The starting design is a 94-residue helical minibinder, and its target is a bacterial Nudix hydrolase domain-containing protein.

Target: MKDLTLEIAEGKLNIRVAAWIEYEDQILVSTFPDGSISLVGGRLKFSETTLEGVQREVLEETGEDFNSPVLFAIVENFFYDPIVDKHFHEFLYIYKGQIQTKASYVDDSSAAQVISWMPKSEIKLLKPDVLSDLALRSSDHVVHLVNLESR

Starting design: DDDDRRRRRRREVADLRRELHPRLDNREFAKIMKFVYESALERLRNPKTAEEKAVKEAEEVHKEYGVDIELILELLKAMEKMLEDDDDYRYYRR

Co-folded model of the target and the binder:
Amino acid sequence: MKDLTLEIAEGKLNIRVAAWIEYEDQILVSTFPDGSISLVGGRLKFSETTLEGVQREVLEETGEDFNSPVLFAIVENFFYDPIVDKHFHEFLYIYKGQIQTKASYVDDSSAAQVISWMPKSEIKLLKPDVLSDLALRSSDHVVHLVNLESR
Amino acid sequence: DDDDRRRRRRREVADLRRELHPRLDNREFAKIMKFVYESALERLRNPKTAEEKAVKEAEEVHKEYGVDIELILELLKAMEKMLEDDDDYRYYRR
Repeated sequence: MKDLTLEIAEGKLNIRVAAWIEYEDQILVSTFPDGSISLVGGRLKFSETTLEGVQREVLEETGEDFNSPVLFAIVENFFYDPIVDKHFHEFLYIYKGQIQTKASYVDDSSAAQVISWMPKSEIKLLKPDVLSDLALRSSDHVVHLVNLESR
Repeated sequence: DDDDRRRRRRREVADLRRELHPRLDNREFAKIMKFVYESALERLRNPKTAEEKAVKEAEEVHKEYGVDIELILELLKAMEKMLEDDDDYRYYRR
């Protein structure tokens, strides 16, 4: 299965899915080798729905089923990565749901990321920065956010 | 094989990060990892000065955050190995 991503002369188009998972006053995060902190998730694959994609990513990264998922937010994410010298145009679909146990599973076969629980009081550490706006939002309506770092 | 080597290099970085993280709050940890990552990439592009620069970088992290120089040197070395042959992390895309 291939990631649903396109590269053109102007930059790179991504579609990503992520899971907003809370337990007590903590949120489940993935920390990457470059120091970034994000929600658990990844790129959407060709021929899967965003719901299928987020369920796959949560299972792969935590070893747990993603329970009662609902679409919580859609983020239009515009940024420039100077390391690869590309502008990114990304659509990020965020589902809110739960896992049954505290995750200690790390997919050691494919990633250097570290999955951990982060206090919600530190929500401003999440990337992209606009995700901190979701900390006090209910899931009654899909939240639409735009992160305009660079175009 | 190459997949096993790549998997082992990723695990080495992850293990060192798990050792480092409890010594720091999340903001300090994120800053140090960004510094280590960018330093490792620079060394891959400019290898002639890599060893001398790595020691200086580890001394700077120790001075600012109190983290053991040896742990930072291990992390820099492991990061460089991982980034050398691993395009997913050498050119990470969110």

The binder's first helix lies along the target's Ser110 to Val114, and its Arg17 reaches across to target Thr31, Phe32 and Pro33. Binder Met33 and Tyr37 in the second helix, and Met79 and Met82 in the fourth, gather around that same proline. A loop at the binder's tail extends toward target Arg16, Phe79 and Val84.

Every structure and outcome here is computed, and none is measured. Each round mutates the reference, the best design so far, and is compared with it.

## Round 1: Arg90Gln

Only gains in predicted binding are worth keeping. Does Arg90Gln qualify?

Result: It doesn't; predicted binding goes down. Arg90, in the binder's tail, only grazes target Ile83, and the variant cannot be placed reliably on the target. So light a contact doesn't explain the loss.

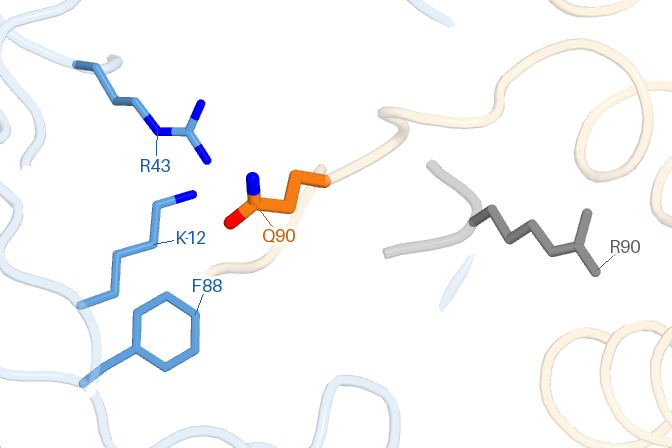
Arg90Gln laid onto the earlier pose, with the old side chain gray, the new one orange, and target Lys12, Arg43 and Phe88 blue. Throughout, dashed lines are the polar contacts of just the one model drawn; some don't hold up in repeat predictions, and the text doesn't count them.

## Round 2: Arg11His

Does Arg11His favor binding or disfavor it?

Result: The prediction strongly disfavors it. Arg11, in the first helix, brushes target Asp108, and with histidine the binder's position becomes uncertain. The shorter, mostly neutral side chain may give up an attraction to that aspartate.

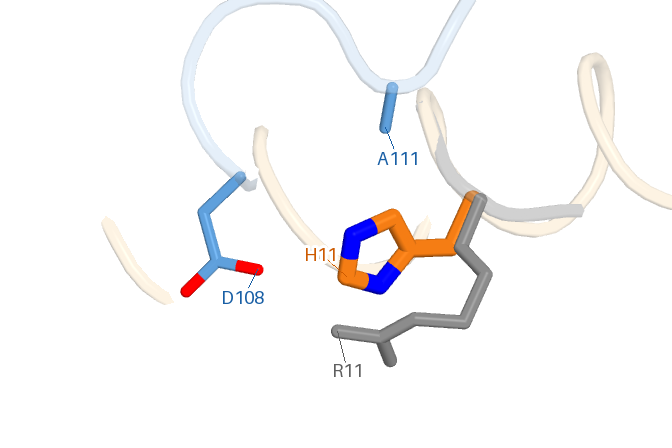
Arg11His with target Asp108 and Ala111.

## Round 3: Arg27Glu + Lys34Ala

Should we worry that Arg27Glu + Lys34Ala might wreck binding?

Result: No, the pair is expected to enhance it and becomes the reference. Both sit in the second helix. Glu27 rests against target Leu125 as arginine did, and Ala34, like the lysine, only skims target Asp34 and Gly35. Some contacts disappear elsewhere, so the interface offers no clear explanation, and neither mutation can be credited alone.

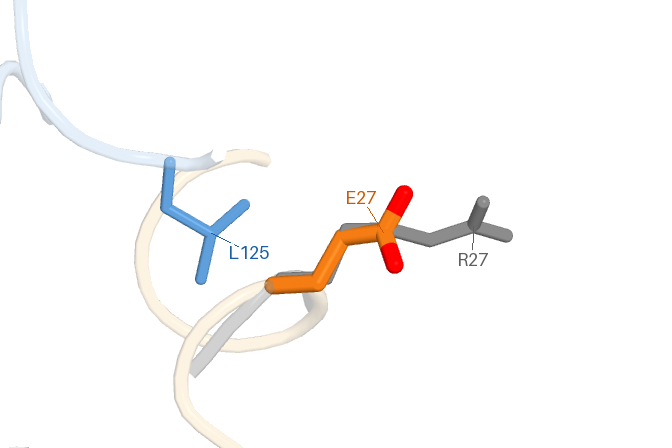
Arg27Glu with target Leu125.

## Round 4: Met33Glu + Arg94Glu

Does the Met33Glu + Arg94Glu variant hold onto the target as well as before?

Result: No, its modelled hold is far weaker. Binder Met33 nestles against target Pro33 and Gly35, which glutamate hardly reaches. At the tail's tip, Glu94 trades a faint touch on target Arg16 for a backbone hydrogen bond with target Arg43. Putting a charge beside the nonpolar proline is a plausible cost, though the pairing leaves the blame unsettled.

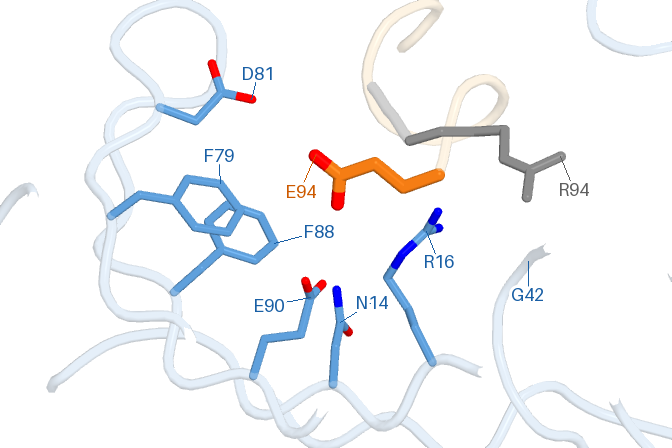
Arg94Glu with target residues including Asn14, Arg16 and Phe79.

## Round 5: Ala14Ser + Arg94Met

Does Ala14Ser + Arg94Met earn a place by improving binding?

Result: It doesn't; predicted binding falls sharply. In the reference, first-helix Ala14 sits against target Ala112, while binder Arg94 just reaches target Arg16. The variant has no dependable placement. Serine is more polar and less helix-friendly than alanine, but either mutation could be responsible.

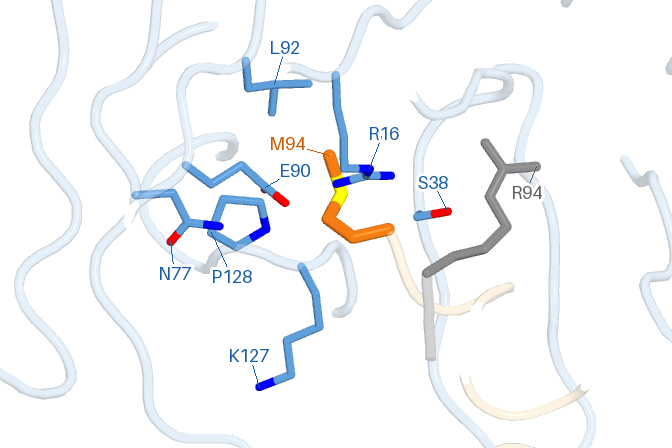
Arg94Met laid onto the earlier pose, with target residues including Arg16, Ser38 and Lys127.

## Round 6: Arg18Gln

Is Arg18Gln good or bad for binding?

Result: Bad, by the prediction. Both side chains lean on target Val114 from the first helix. Nearby, binder Arg10 gains a hydrogen bond to the backbone of target Ser110 and loses touch with target Ala111. These small changes don't account for the drop.

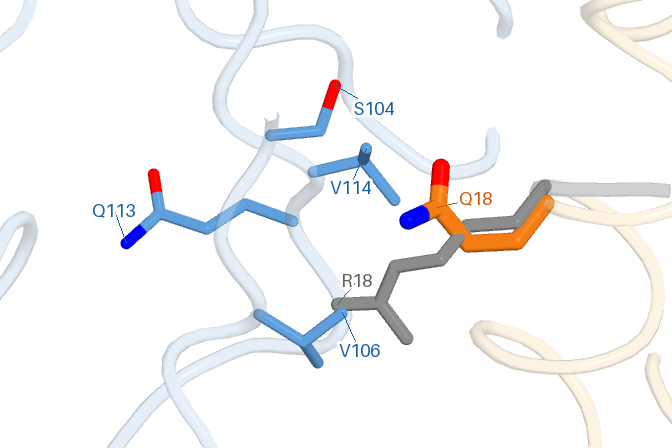
Arg18Gln with target Ser104, Val106, Gln113 and Val114.

## Round 7: Tyr37Arg

Is there reason to fear Tyr37Arg?

Result: Yes, binding is predicted to worsen greatly. From the second helix, Tyr37 covers target Pro33, Asp34 and Ile83, and with arginine no trustworthy pose emerges. A broad ring probably suits the proline and isoleucine better than a flexible, charged chain, even with an aspartate nearby.

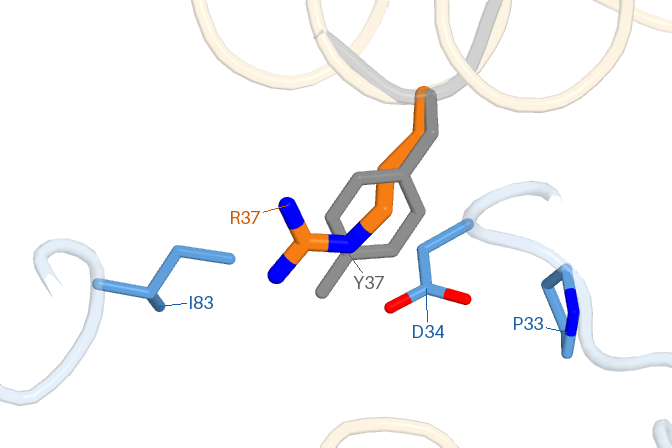
Tyr37Arg laid onto the earlier pose, with target Pro33, Asp34 and Ile83.

## Round 8: Tyr89Leu

Does the Tyr89Leu variant keep its grip?

Result: Yes, the computed grip is even better, and this is the new reference. In the tail, Tyr89 touches target Pro33 and Ala112 and hydrogen-bonds to target Ser110. Leucine gives up that bond and settles against target Phe32 and Ala112. Binder Arg10 now bonds to the Ser110 backbone, and binder Tyr92 meets target Pro82 and Ile83, so the gain may partly reflect the neighbors rearranging.

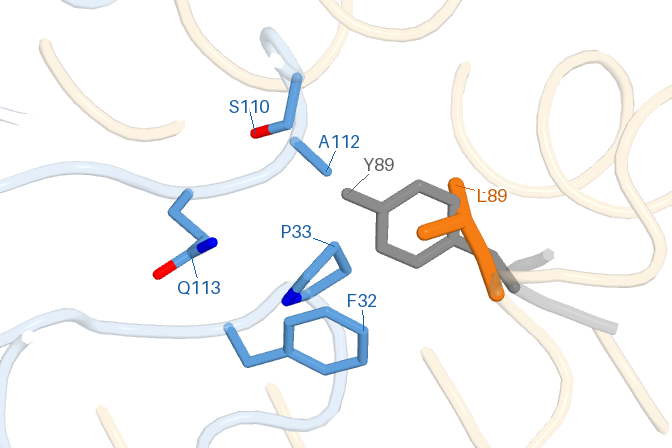
Tyr89Leu with target Phe32, Pro33, Ser110 and Ala112.

## Round 9: Arg17Met

If only an improvement will do, does Arg17Met make the cut?

Result: It does; predicted binding goes up, and the reference takes on Met17. Arginine, in the first helix, hydrogen-bonds to the backbone of target Thr31, Phe32 and Ala112. Methionine loses those bonds but keeps the contacts with target Phe32, Pro33 and Val114. The pose shifts, bringing binder Val13 onto target Pro33 and binder His21 onto target Val114. This greasy patch seems to prefer an uncharged partner, perhaps because arginine is costly to pull out of water.

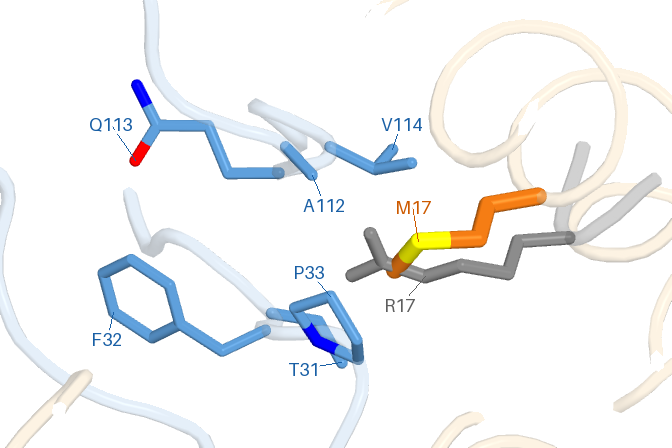
Arg17Met with target Thr31, Phe32, Pro33, Ala112 and Val114.

## Round 10: Arg90Gln

On the current reference, does Arg90Gln help binding or hinder it?

Result: Neither, the prediction suggests, so Arg90 stays. Here arginine lies against target Val84, while glutamine hydrogen-bonds to target Lys12 and touches target Arg43 and Phe88. The same mutation ranked lower in round 1, so its effect appears to depend on the surrounding design.

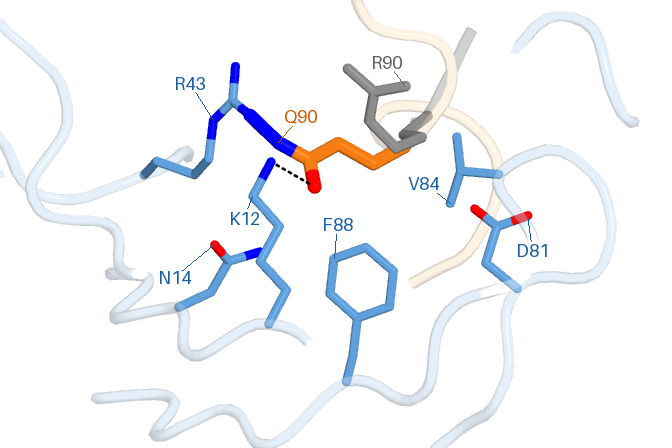
Arg90Gln with target Lys12, Arg43, Val84 and Phe88.

## Round 11: Met33Trp

Should Met33Trp make us nervous?

Result: Yes, predicted binding is much worse. Binder Met33 fits against target Pro33, and the tryptophan variant finds no convincing seat. The rigid double ring may be too bulky. Together with the glutamate in round 4, this hints that the site needs both modest size and nonpolar character.

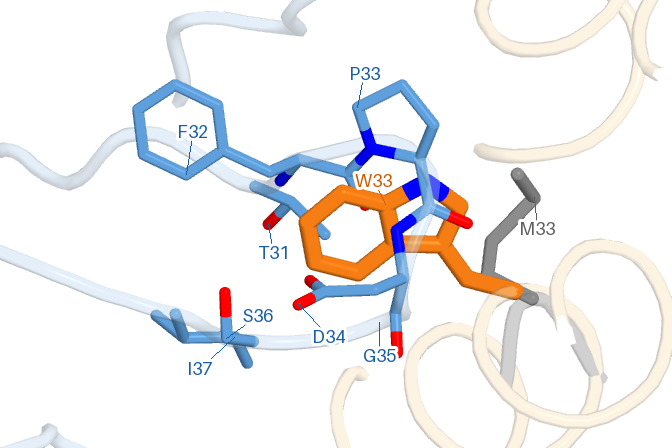
Met33Trp laid onto the earlier pose, with target Thr31 through Ile37.

## Round 12: Ala14Thr

Does the Ala14Thr variant hold on as firmly as the reference?

Result: Yes, about as firmly in the model, and Ala14 stays. Alanine now only grazes target Ala112, Gln113 and Val114, while threonine hydrogen-bonds to the Gln113 backbone with no clear benefit. A hydroxyl is tolerated here, which cautions against blaming serine's polarity for round 5.

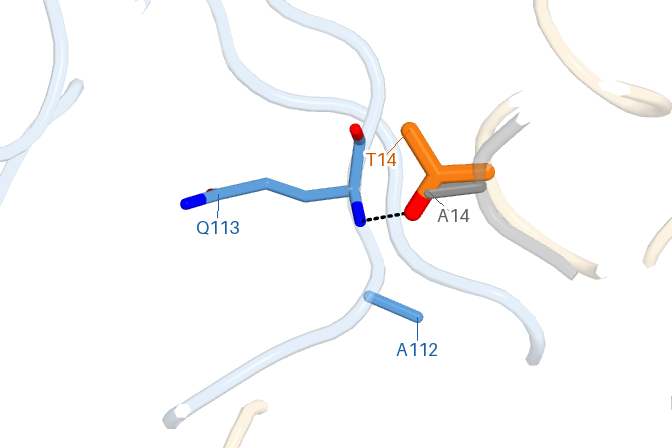
Ala14Thr with target Ala112 and Gln113.

## Round 13: Arg94Trp

Does Arg94Trp bring a gain worth keeping?

Result: It doesn't; predicted binding is flat. The binder's last residue swaps a backbone hydrogen bond to target Arg43 for contact with target Lys127 and Pro128. The tail may be loose enough to exchange one resting place for another.

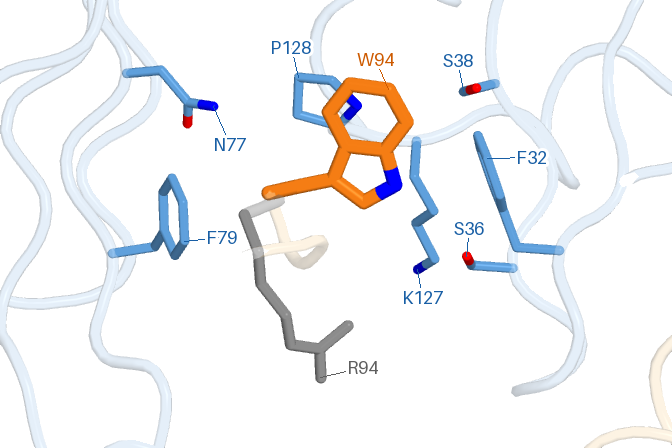
Arg94Trp, with the old binder laid onto the new pose, near target Phe79, Lys127 and Pro128.

## Round 14: Leu89Tyr + Tyr91Asp

Does Leu89Tyr + Tyr91Asp work for binding or against it?

Result: Neither, as modelled, so the reference stands. Leu89 by now has no steady target contact, and the restored tyrosine touches target Pro33. Further along the tail, Tyr91 lies on target Phe32 and Pro33, whereas aspartate forms salt bridges with target Lys12 and Arg43 in a shifted pose. The charge pairing may merely offset the lost ring contact, but the two effects can't be separated.

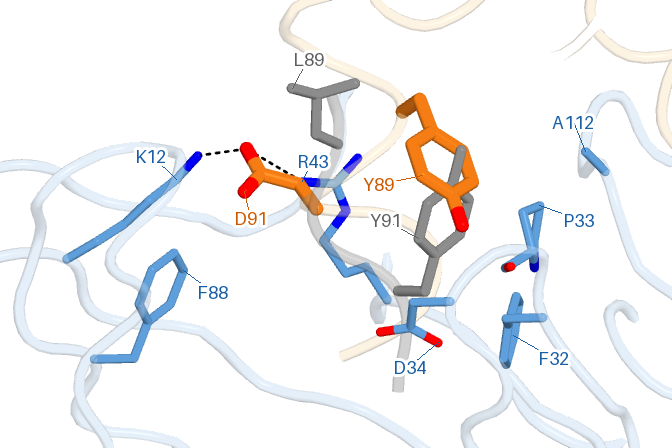
Leu89Tyr + Tyr91Asp, with the old binder laid onto the new pose, near target Lys12, Phe32, Pro33 and Arg43.

## Round 15: Arg10Tyr

Could Arg10Tyr spoil binding?

Result: No, it seems to leave predicted binding alone, and Arg10 stays. This first-helix arginine bonds to the backbone of target Ser110 and touches target Ala112. Tyrosine instead lies across target Ser110, Ala111 and Ala112 as the pose shifts, apparently a fair exchange for the hydrogen bond.

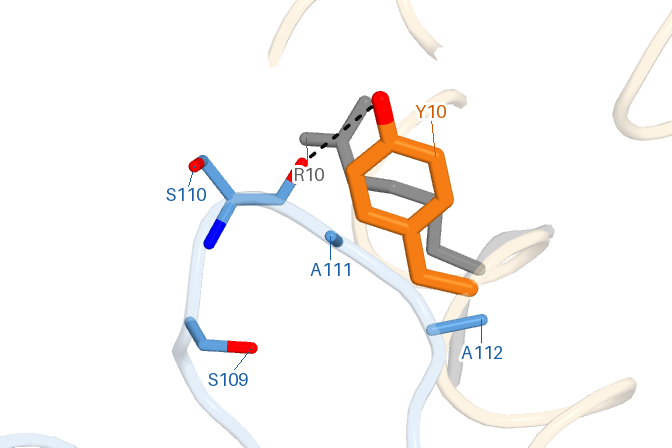
Arg10Tyr with target Ser109 through Ala112.

## Round 16: Asn26His

Does the Asn26His variant cling as well as before?

Result: Yes, about as well by the prediction, so Asn26 stays. Both side chains touch target Met118 from the second helix. Histidine moves the hydrogen bond from target Glu122 to Ser116 and adds contact with target Ile37. Binder Asp25, however, ends up near the like-charged Glu122, which may cancel any gain.

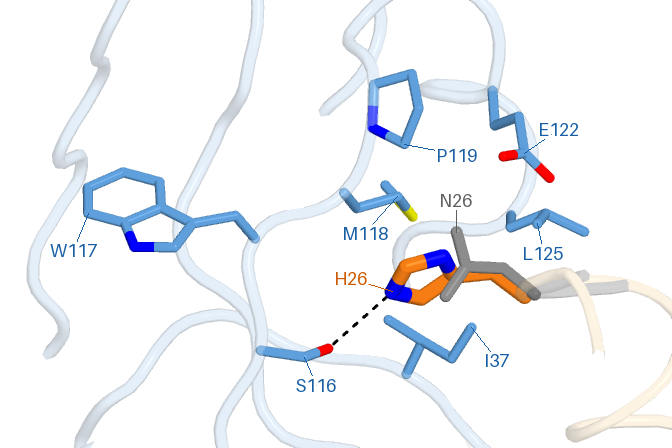
Asn26His with target Ile37, Ser116, Met118 and Glu122.

## What this target wants

The best design is the round 9 reference, carrying Arg17Met + Arg27Glu + Lys34Ala + Tyr89Leu. Its interface is modelled confidently, and it is predicted to bind far better than the start.

Final design: DDDDRRRRRRREVADLMRELHPRLDNEEFAKIMAFVYESALERLRNPKTAEEKAVKEAEEVHKEYGVDIELILELLKAMEKMLEDDDDLRYYRR

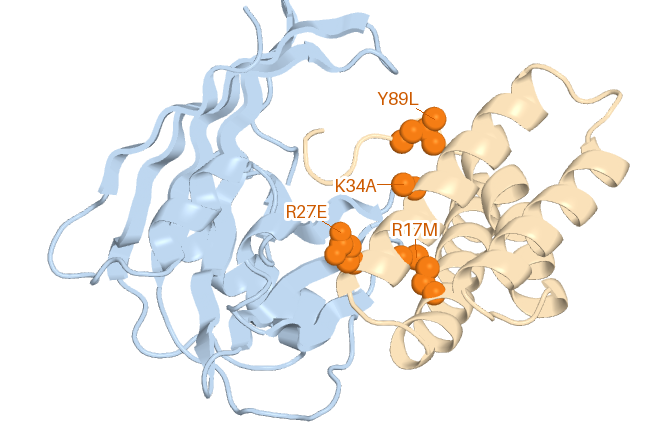
The final complex, with the target pale blue, the binder pale orange and the side chains that differ from the start as orange spheres.

The predictions favor a largely nonpolar cover for the target's Phe32, Pro33 and Val114. On the binder, that means methionine over arginine at 17, a flexible methionine at 33, and tyrosine at 37 to bridge toward target Ile83. Binder Val13, Met79, Met82 and Tyr91 also surround the proline, and His21 meets the valine. Arginine at 37, tryptophan at 33 and probably glutamate at 33 are best avoided.

Around this center, the predictions favor keeping binder Arg11 and Arg18 and adopting Glu27 with Ala34 as a pair. Leu89 helps when introduced, although its direct contacts don't last. Binder positions 10, 14, 26, 90 and 94 each tolerate a substitution in the final design, but new hydrogen bonds or larger rings there bring no clear predicted gain.